# Mutating a minibinder against Colletotrichum glutathione transferase

Target, glutathione transferase from Colletotrichum: MSIKLWGSVTSACTHRVLITLNELGLKYNLTQVNLMRGEQRDPAYIEEQHPFGRIPVIHDGDLQLFKFRAICRYLVTKYGGPSSSLDAVTLCNEKLWKNPAEPANPLEEEKATAMFKTALDYYENFLGSSAYLAGNESSLADVYVFTWMPYIKLLGLYEEVAGRPNVEDLWKRVSSRSAWKSAVKDMPQ

Starting binder: SLEEFLEIFKQLMQALMLLFVFKLKKARQGGHDSKDVEAVQEKLKEIFEQFMELFEEFEEFVEELQ

Structure prediction before any mutation:
């Protein structure tokens, strides 16, 4: 039995499911859903595959499952051997979390700090031509990126944000709103 | 591109988690109670799982803006 997959090879969520299928050695049939043509909103797709018109979706026999994280967990649980990973981000971090007894390595800290700075540089440059991360108005994109700010402060890295005026300015605008304060009240300070 | 934007967000998340792991390893070397360090580690794993769920919702949101 091969797994049926509806998705788009240009979608990050579909790509993660494809990686999982390939790592597990599972055969599959991919039906392309052309997001640019709005095929995810076709009435037949909504009725048969995803009630909110999204990708990816799989069928494994009579089982229909959507949302890529649930799909990846299902595939690993059912078809994974002794211990299998879920997605690329989880795969990288699983190795780090499974070896907590290893001594702290300053080179690893230096590399992770560089990754952090590179990400901030990207957002700083992007915000040079955009008021918000998804355009001229605030959106969930701003919330998702800035939900990490309390953790950035706990790590003592706010100076990197302050050194990037476009990022810091957006953070101040986003964090001053009542909706943001309600959304993050249960996060560490 | 949207794909590049999402990959950079993933890099940010990964970098922060790696730095937290480094801090936990330093705390363990510094003689902190190993059960306290493990409790903090388990809490951080839970927070990471919650943010991965939000990341999935964010990816779907960004794809709909296309």
């Amino acid at each position: 039995m091969s797994i049926k997959l509806w998705g788009s090879v240009t979608s990050a969520c579909t790509h993660r499911v494809l990686i999982t299928l390939n790592e597990l050695g599972l055969k599959y049939n991919l039906t392309q859903v052309n997001l640019m043509r709005g095929e995810q909103r076709d009435p037949a797709y909504i009725e048969e595959q995803h009630p909110f018109g999204r990708i990816p979706v799989i069928h494994d026999g009579d089982l229909q499952l959507f949302k890529f994280r649930a799909i990846c967990r299902y595939l690993v649980t059912k078809y994974g051997g002794p211990s299998s990973s879920l997605d690329a981000v989880t795969l990288c971090n699983e190795k780090l979390w499974k070896n907590p007894a290893e001594p702290a390595n300053p080179l690893e800290e230096e590399k992770a700090t560089a990754m952090f700075k590179t990400a901030l540089d990207y957002y700083e440059n992007f915000l040079g031509s955009s008021a918000y991360l998804a355009g001229n108005e605030s959106s969930l994109a701003d919330v998702y990126v800035f939900t990490w700010m309390p953790y950035i402060k706990l790590l003592g890295l706010y100076e990197e944000v302050a050194g990037r005026p476009n990022v810091e300015d957006l953070w101040k605008r986003v964090s001053s709103r009542s909706a943001w304060k309600s959304a993050v009240k249960d996060m560490p300070q | 591109s949207l794909e590049e934007f999402l990959e950079i967000f993933k890099q940010l998340m990964q970098a922060l988690m790696l730095l937290f792991v480094f801090k936990l390893k330093k705390a363990r070397q510094g003689g902190h109670d190993s059960k306290d360090v493990e409790a903090v580690q388990e809490k951080l794993k839970e927070i990471f799982e919650q943010f991965m769920e939000l990341f999935e919702e964010f990816e779907e949101f960004v794809e709909e803006l296309q």

All structures and binding effects described here are computed predictions, not measurements.

## Step 1: Q14→L, K25→R

Problem. How do Q14→L and K25→R, both in helix 1, affect the starting binder?

Solution. Predicted binding is about the same, so the start remains the running best. Q14 only grazes target M115, whereas leucine lies against target A88, L91 and M115. R25 adds backbone hydrogen bonds but drops the salt bridge to target E108. Contacts with target L96 and W97 also disappear, perhaps cancelling the gains.

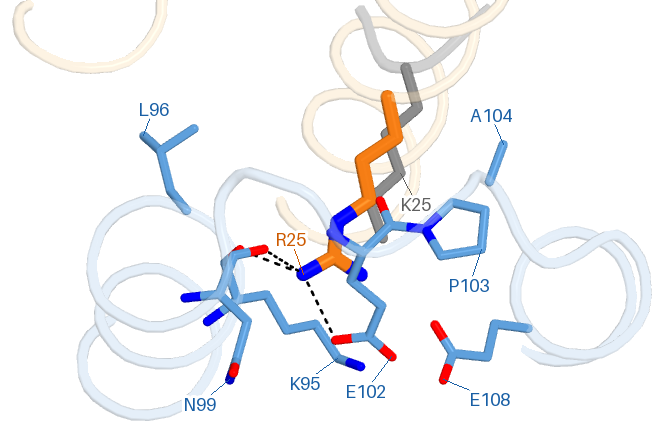
K25→R, with the old side chain gray, the new one orange, and target residues including K95, E102 and E108 blue. Each close-up shows one of several predicted models, with close polar atoms joined by dashes; some don't hold up in repeat predictions, and the text doesn't count them.

## Step 2: F5→V, F22→Q, F48→Y

Problem. What follows from the phenylalanine replacements F5→V, F22→Q and F48→Y?

Solution. They are predicted to strengthen binding and enter the running best. In helix 1, Q22 hydrogen bonds to target E108 and the N105 backbone, suggesting that this polar patch suits an amide better than a ring. V5 trades target V145 for F126, while Y48, in helix 2, stays against target N93. No mutation can be credited alone.

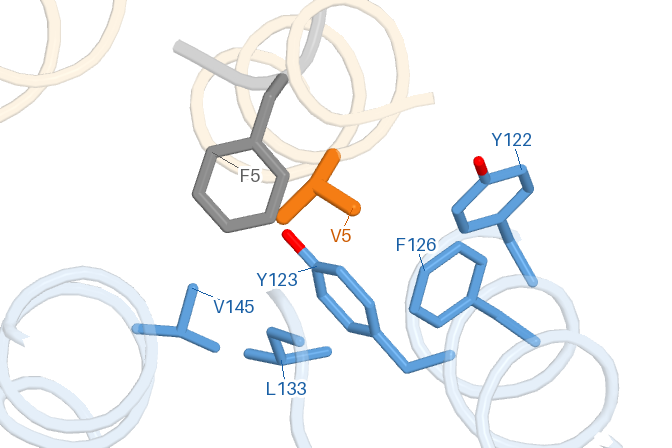
F5→V beside target Y123, F126, L133 and V145.

## Step 3: I8→T, Q50→S, L54→R

Problem. How does the running best respond to I8→T, Q50→S and L54→R?

Solution. The calculation favors the set, which is carried forward. T8 keeps isoleucine's neighbors, target A119, Y122 and Y123. In helix 2, S50 settles against target P188, and the long R54 leaves target T147 to hydrogen bond with the A183 backbone. Closer engagement of the target's C-terminal stretch may explain the gain.

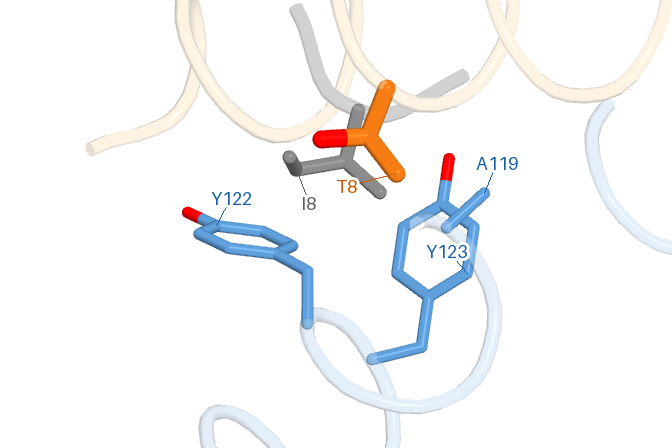
I8→T with target A119, Y122 and Y123.

## Step 4: F20→I, K25→R

Problem. What do F20→I and K25→R do in helix 1?

Solution. They are expected to hurt, and neither is kept. The F20 ring spans target Y151, L154 and L155, but the smaller isoleucine reaches only L155. R25 adds a salt bridge to target E108, so reduced hydrophobic coverage at position 20 seems the likelier cause.

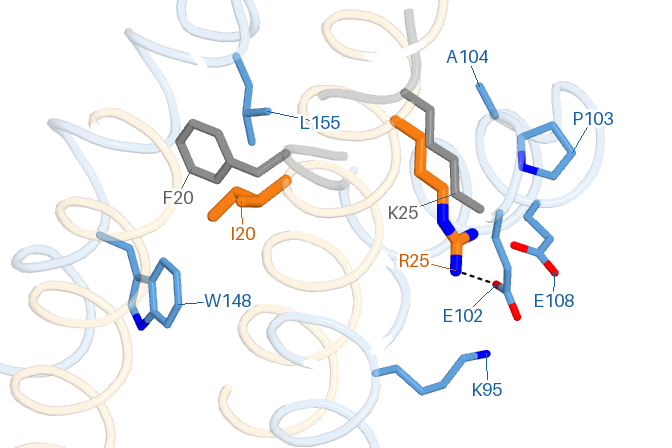
K25→R and F20→I with target residues including E102, E108 and L155.

## Step 5: Q14→L, E46→R

Problem. What happens when Q14→L accompanies the charge reversal E46→R?

Solution. Predicted binding hardly moves, and the running best stands. L14 makes firmer contact with target M115. Binder position 46 touches target P188 with either charge and forms no salt bridge, which suggests that charge matters little there.

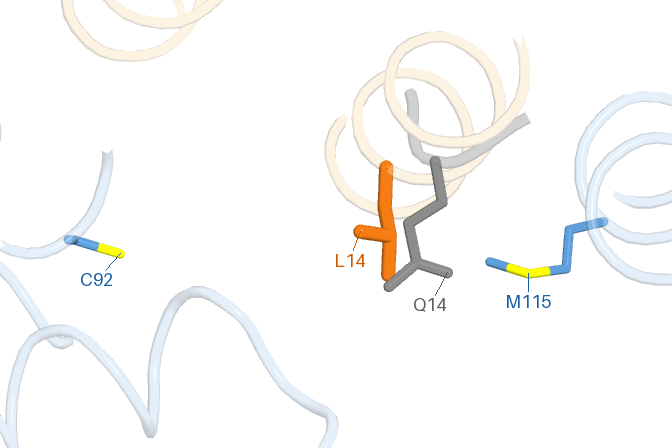
Q14→L near target C92 and M115.

## Step 6: L2→F, F20→W

Problem. How do the larger side chains of L2→F and F20→W fare?

Solution. This variant is less likely to bind, by the model, and is dropped. F2 still touches target A134. W20 retains target Y151, L154 and L155 and adds a hydrogen bond to the Y151 backbone. These local contacts do not explain the result, though losses elsewhere, including binder L16 against target L155, hint that the bulk disturbs the fit.

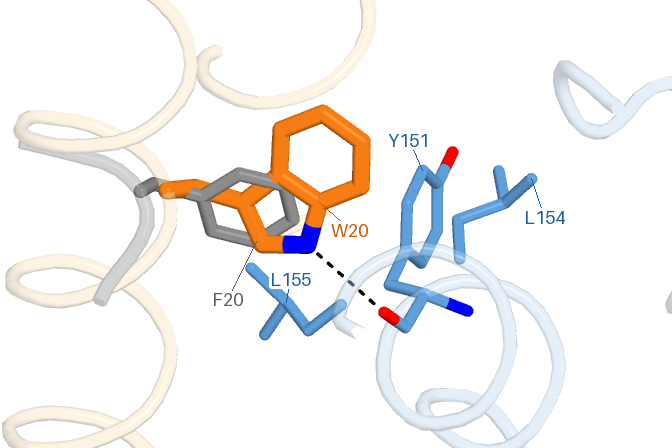
F20→W beside target Y151, L154 and L155.

## Step 7: V5→L, F9→Q, F61→H

Problem. What is the effect of V5→L, F9→Q and F61→H?

Solution. Predicted binding is weaker, leaving the running best unchanged. Q9 hydrogen bonds to the target Y144 backbone but gives up the ring's packing against Y144 and W148. H61, late in helix 2, keeps only target L140, and L5 swaps target F126 for Y122. Polar side chains probably replace phenylalanine poorly on this largely hydrophobic surface.

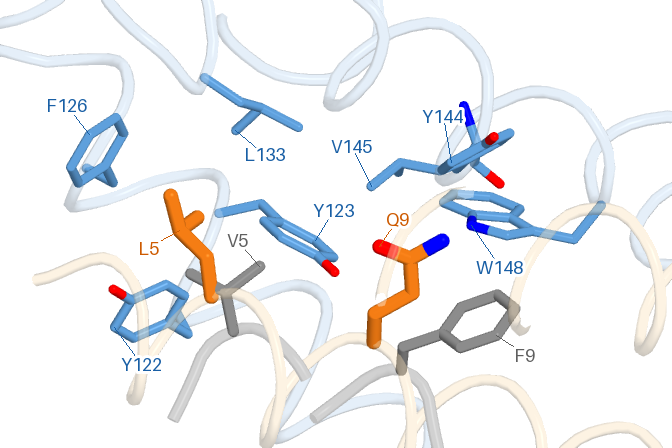
F9→Q and V5→L with target residues including Y123, F126, Y144 and W148.

## Step 8: E56→L, E57→F, F61→L

Problem. What comes of E56→L, E57→F and F61→L in helix 2?

Solution. The calculation disfavors them, and they are discarded. L56 loses hydrogen bonds to the backbone of target F68 and R69, and F57 cannot form the salt bridge to target K67. L61 exchanges target S139 and A141 for Y144. This step cannot separate the effects of those losses.

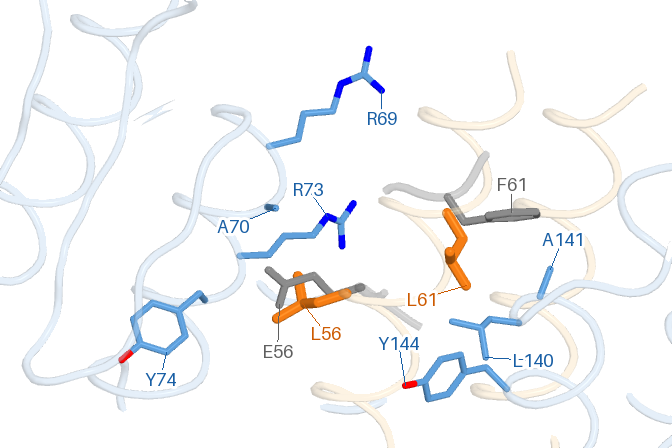
F61→L and E56→L with target residues including R69, R73, L140 and Y144.

## Step 9: I47→Y, F51→A, E64→A

Problem. How does the binder fare with I47→Y, F51→A and E64→A along helix 2?

Solution. The set is predicted to weaken binding and is not adopted. Y47 keeps target Y151 but trades P188 for L154. A51 still touches target W148 with a much smaller side chain, and A64 loses the salt bridge to the target's own R54. Any of these could contribute.

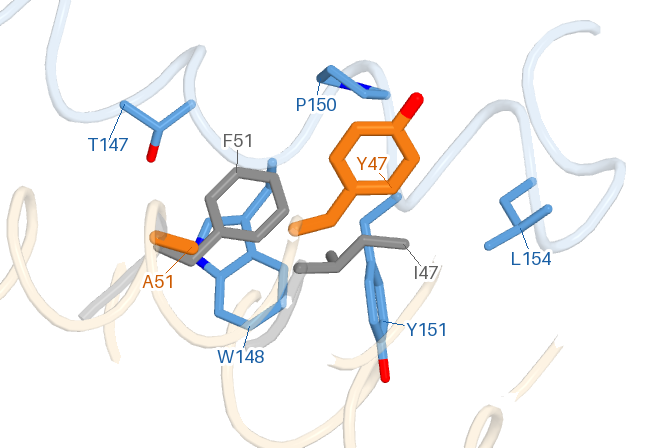
I47→Y and F51→A near target W148, Y151 and L154, with the old binder overlaid on the new pose.

## Step 10: L19→I, E57→V

Problem. What do the beta-branched replacements L19→I and E57→V bring?

Solution. They are expected to hurt, so the running best stays. In helix 1, I19 leaves target E109 for T113 and L157, while nearby binder Q22 loses its hydrogen bond to target E108. V57 keeps target Y144 but not the K67 salt bridge. The lost polar interactions may outweigh the new packing.

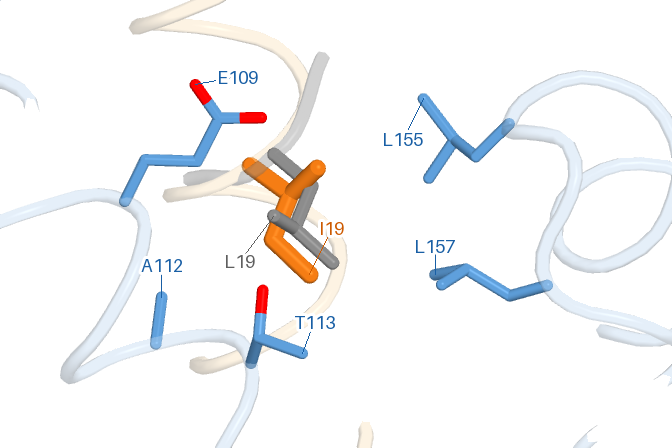
L19→I among target E109, A112, T113, L155 and L157.

## Step 11: T8→F, K23→H, E57→H

Problem. What results from introducing rings through T8→F, K23→H and E57→H?

Solution. The variant is about as likely to bind, by the model, and is not carried forward. F8 and H23 keep their predecessors' target neighbors. H57 loses the salt bridge to target K67 but hydrogen bonds to target Y144, so that bridge appears replaceable, at least in this combination.

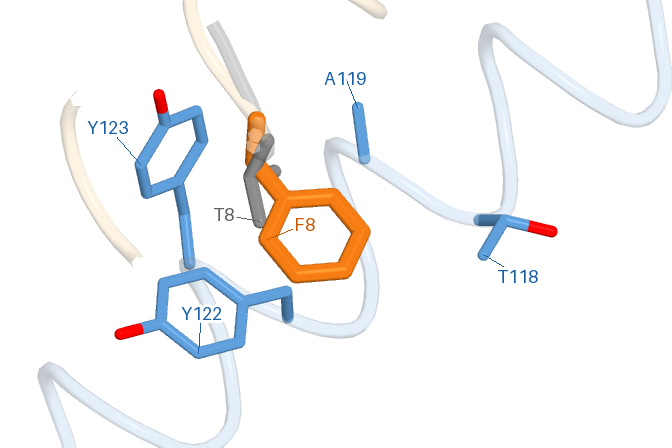
T8→F beside target T118, A119, Y122 and Y123.

## Step 12: L44→I, E56→T

Problem. How do L44→I and E56→T in helix 2 change the prediction?

Solution. Predicted binding is stronger, and both join the running best. L44 only brushes target L96 and W97, whereas isoleucine rests against L96. T56 has no lasting target contact, so glutamate's hydrogen bonds to target F68 and R69 appear dispensable. Elsewhere, binder L12 gains target W148, and binder S50 and R54 gain target M187. The benefit may come from this broader repacking.

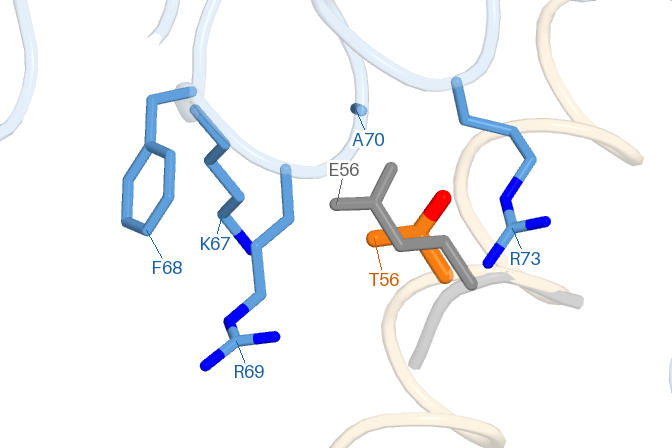
E56→T with target K67, F68, R69, A70 and R73.

## Step 13: L18→K, K25→R, I47→Y

Problem. What happens with L18→K, K25→R and I47→Y together?

Solution. Predicted binding is far weaker, and the set is rejected. K18 brings a charge beside the nonpolar target L96 and A112 and loses target C92. R25 adds a salt bridge to target E108 and Y47 reaches target W148 and M187, but the binder shifts position. Since other variants carrying R25 or Y47 suffer less, K18 plausibly deepens the loss.

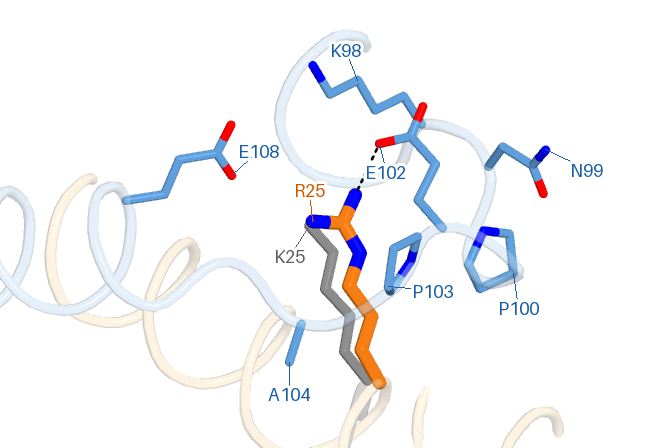
K25→R near target E102, P103, A104 and E108, with the old binder overlaid on the new pose.

## Step 14: L12→M, V21→I

Problem. What do the conservative mutations L12→M and V21→I do in helix 1?

Solution. The calculation shows no clear preference, and the running best holds. M12 adds target L120 and Y123 to leucine's contacts, and I21 trades target K95 for C92 while keeping L96. Both sites seem tolerant of similar hydrophobic residues, and extra contacts need not bring a gain.

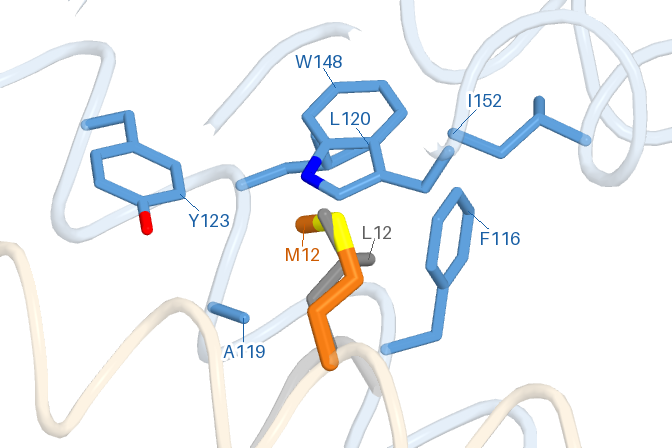
L12→M among target residues including F116, L120, Y123 and W148.

## Step 15: Q14→L, I47→Y

Problem. How does Q14→L fare when paired with I47→Y?

Solution. The pair is disfavored by the calculation and set aside. L14 meets target A88 and M115. Y47 adds target Q189, but binder E46 and S50 lose target P188 and M187, respectively. Because L14 appears in neutral steps earlier, suspicion falls on tyrosine, whose bulk may displace its neighbors.

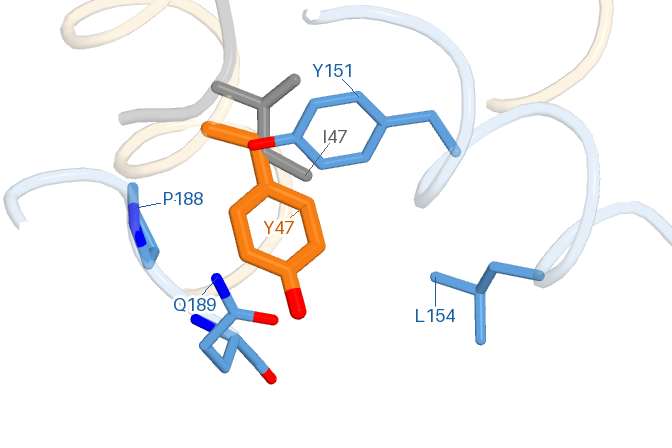
I47→Y beside target Y151, L154, P188 and Q189.

## Step 16: Q14→L, K25→R, I47→Y

Problem. What if K25→R accompanies Q14→L and I47→Y?

Solution. This combination is also predicted to weaken binding relative to the running best, which is retained. L14 contacts target V89 and M115, and R25 pairs with target E108 as well as E102. However, the binder moves, Y47 holds only target Y151, and binder R54 loses target M187, again suggesting a poorer fit near the target's C terminus.

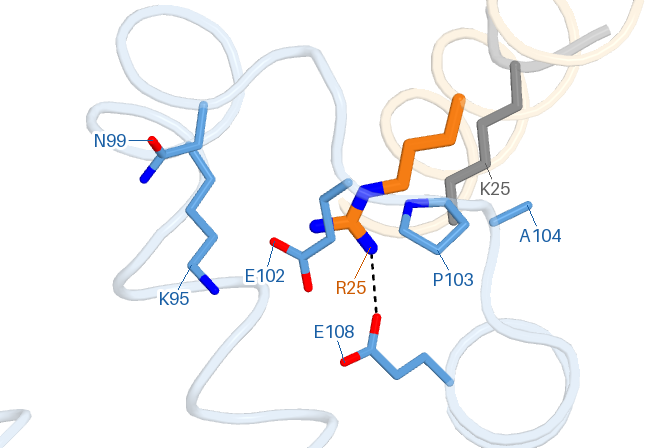
K25→R with target residues including E102, P103, A104 and E108.

## Step 17: V21→I, I47→Y

Problem. What is the result of combining V21→I with I47→Y?

Solution. By the model, the design is less likely to bind, and neither mutation is kept. I21 trades target K95 for W97 and Y47 adds target L154, while binder K23 and R54 lose target L155 and M187, respectively. Every variant containing Y47 is disfavored, which implicates it, although it is never tested alone.

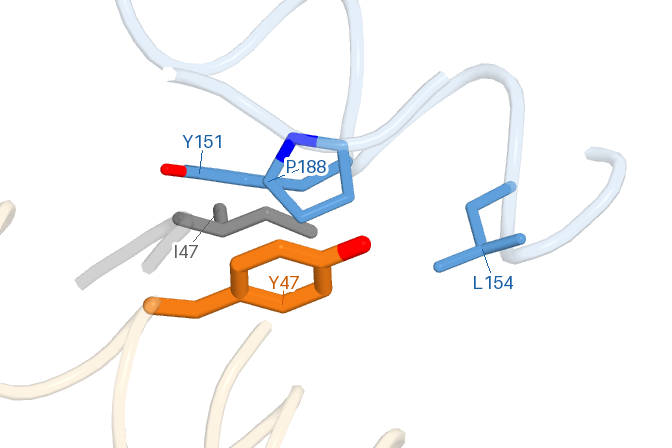
I47→Y with target Y151, L154 and P188.

## Step 18: K43→L, T56→S, F61→H

Problem. What follows from K43→L, T56→S and F61→H in helix 2?

Solution. The mutations are expected to hurt and are left out. L43 rests against target P188, and S56 merely skims target C13. H61 keeps target L140 but loses A141 and Y144. As in step 7, histidine seems to cover this patch less well than phenylalanine.

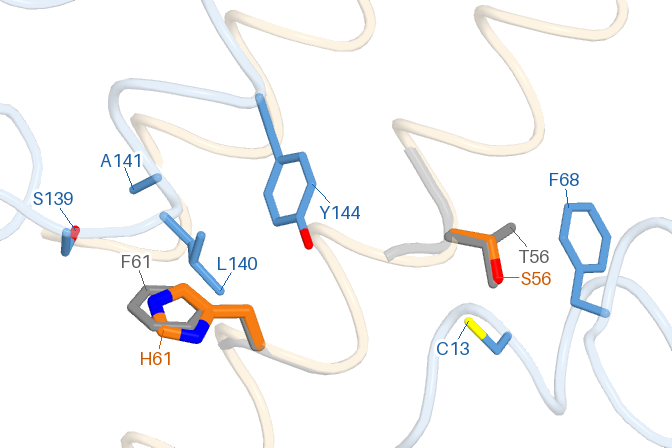
F61→H and T56→S near target C13, L140, A141 and Y144, with the old binder overlaid on the new pose.

## The design with F5→V, I8→T, F22→Q, L44→I, F48→Y, Q50→S, L54→R and E56→T

The overall best combines steps 2, 3 and 12. Its predicted binding is far stronger than the start's, and its interface is modelled with confidence.

Final binder: SLEEVLETFKQLMQALMLLFVQKLKKARQGGHDSKDVEAVQEKIKEIYESFMERFTEFEEFVEELQ

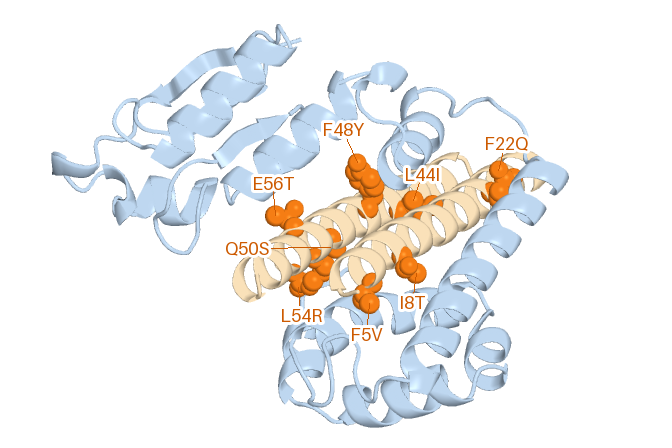
The final complex, with the target pale blue, the binder pale orange, and side chains that differ from the start as orange spheres.

## What this target wants from a binder

The predictions favor a hydrophobic face on helix 1. Binder F9, L12, L16, L19 and F20 together cover a surface that includes target F116, W148, Y151 and L155, with binder L18 against target C92 and A112. In helix 2, I44 meets target L96, I47 and F51 meet target Y151, and F58 and F61 lie against target A141 and Y144.

Around this core, the favored designs use polar side chains: Q22, K25 and K26 for target E108, E102 and E109, respectively, and binder R54 for the target A183 backbone. Small residues suffice at binder positions 5, 8, 50 and 56, while position 57 appears to prefer a side chain capable of a salt bridge or hydrogen bond.

Because mutations always come in groups, these preferences are inferences. Within that limit, the predictions argue against tyrosine at binder position 47, lysine at 18, and replacing the phenylalanines at 9, 20 and 61.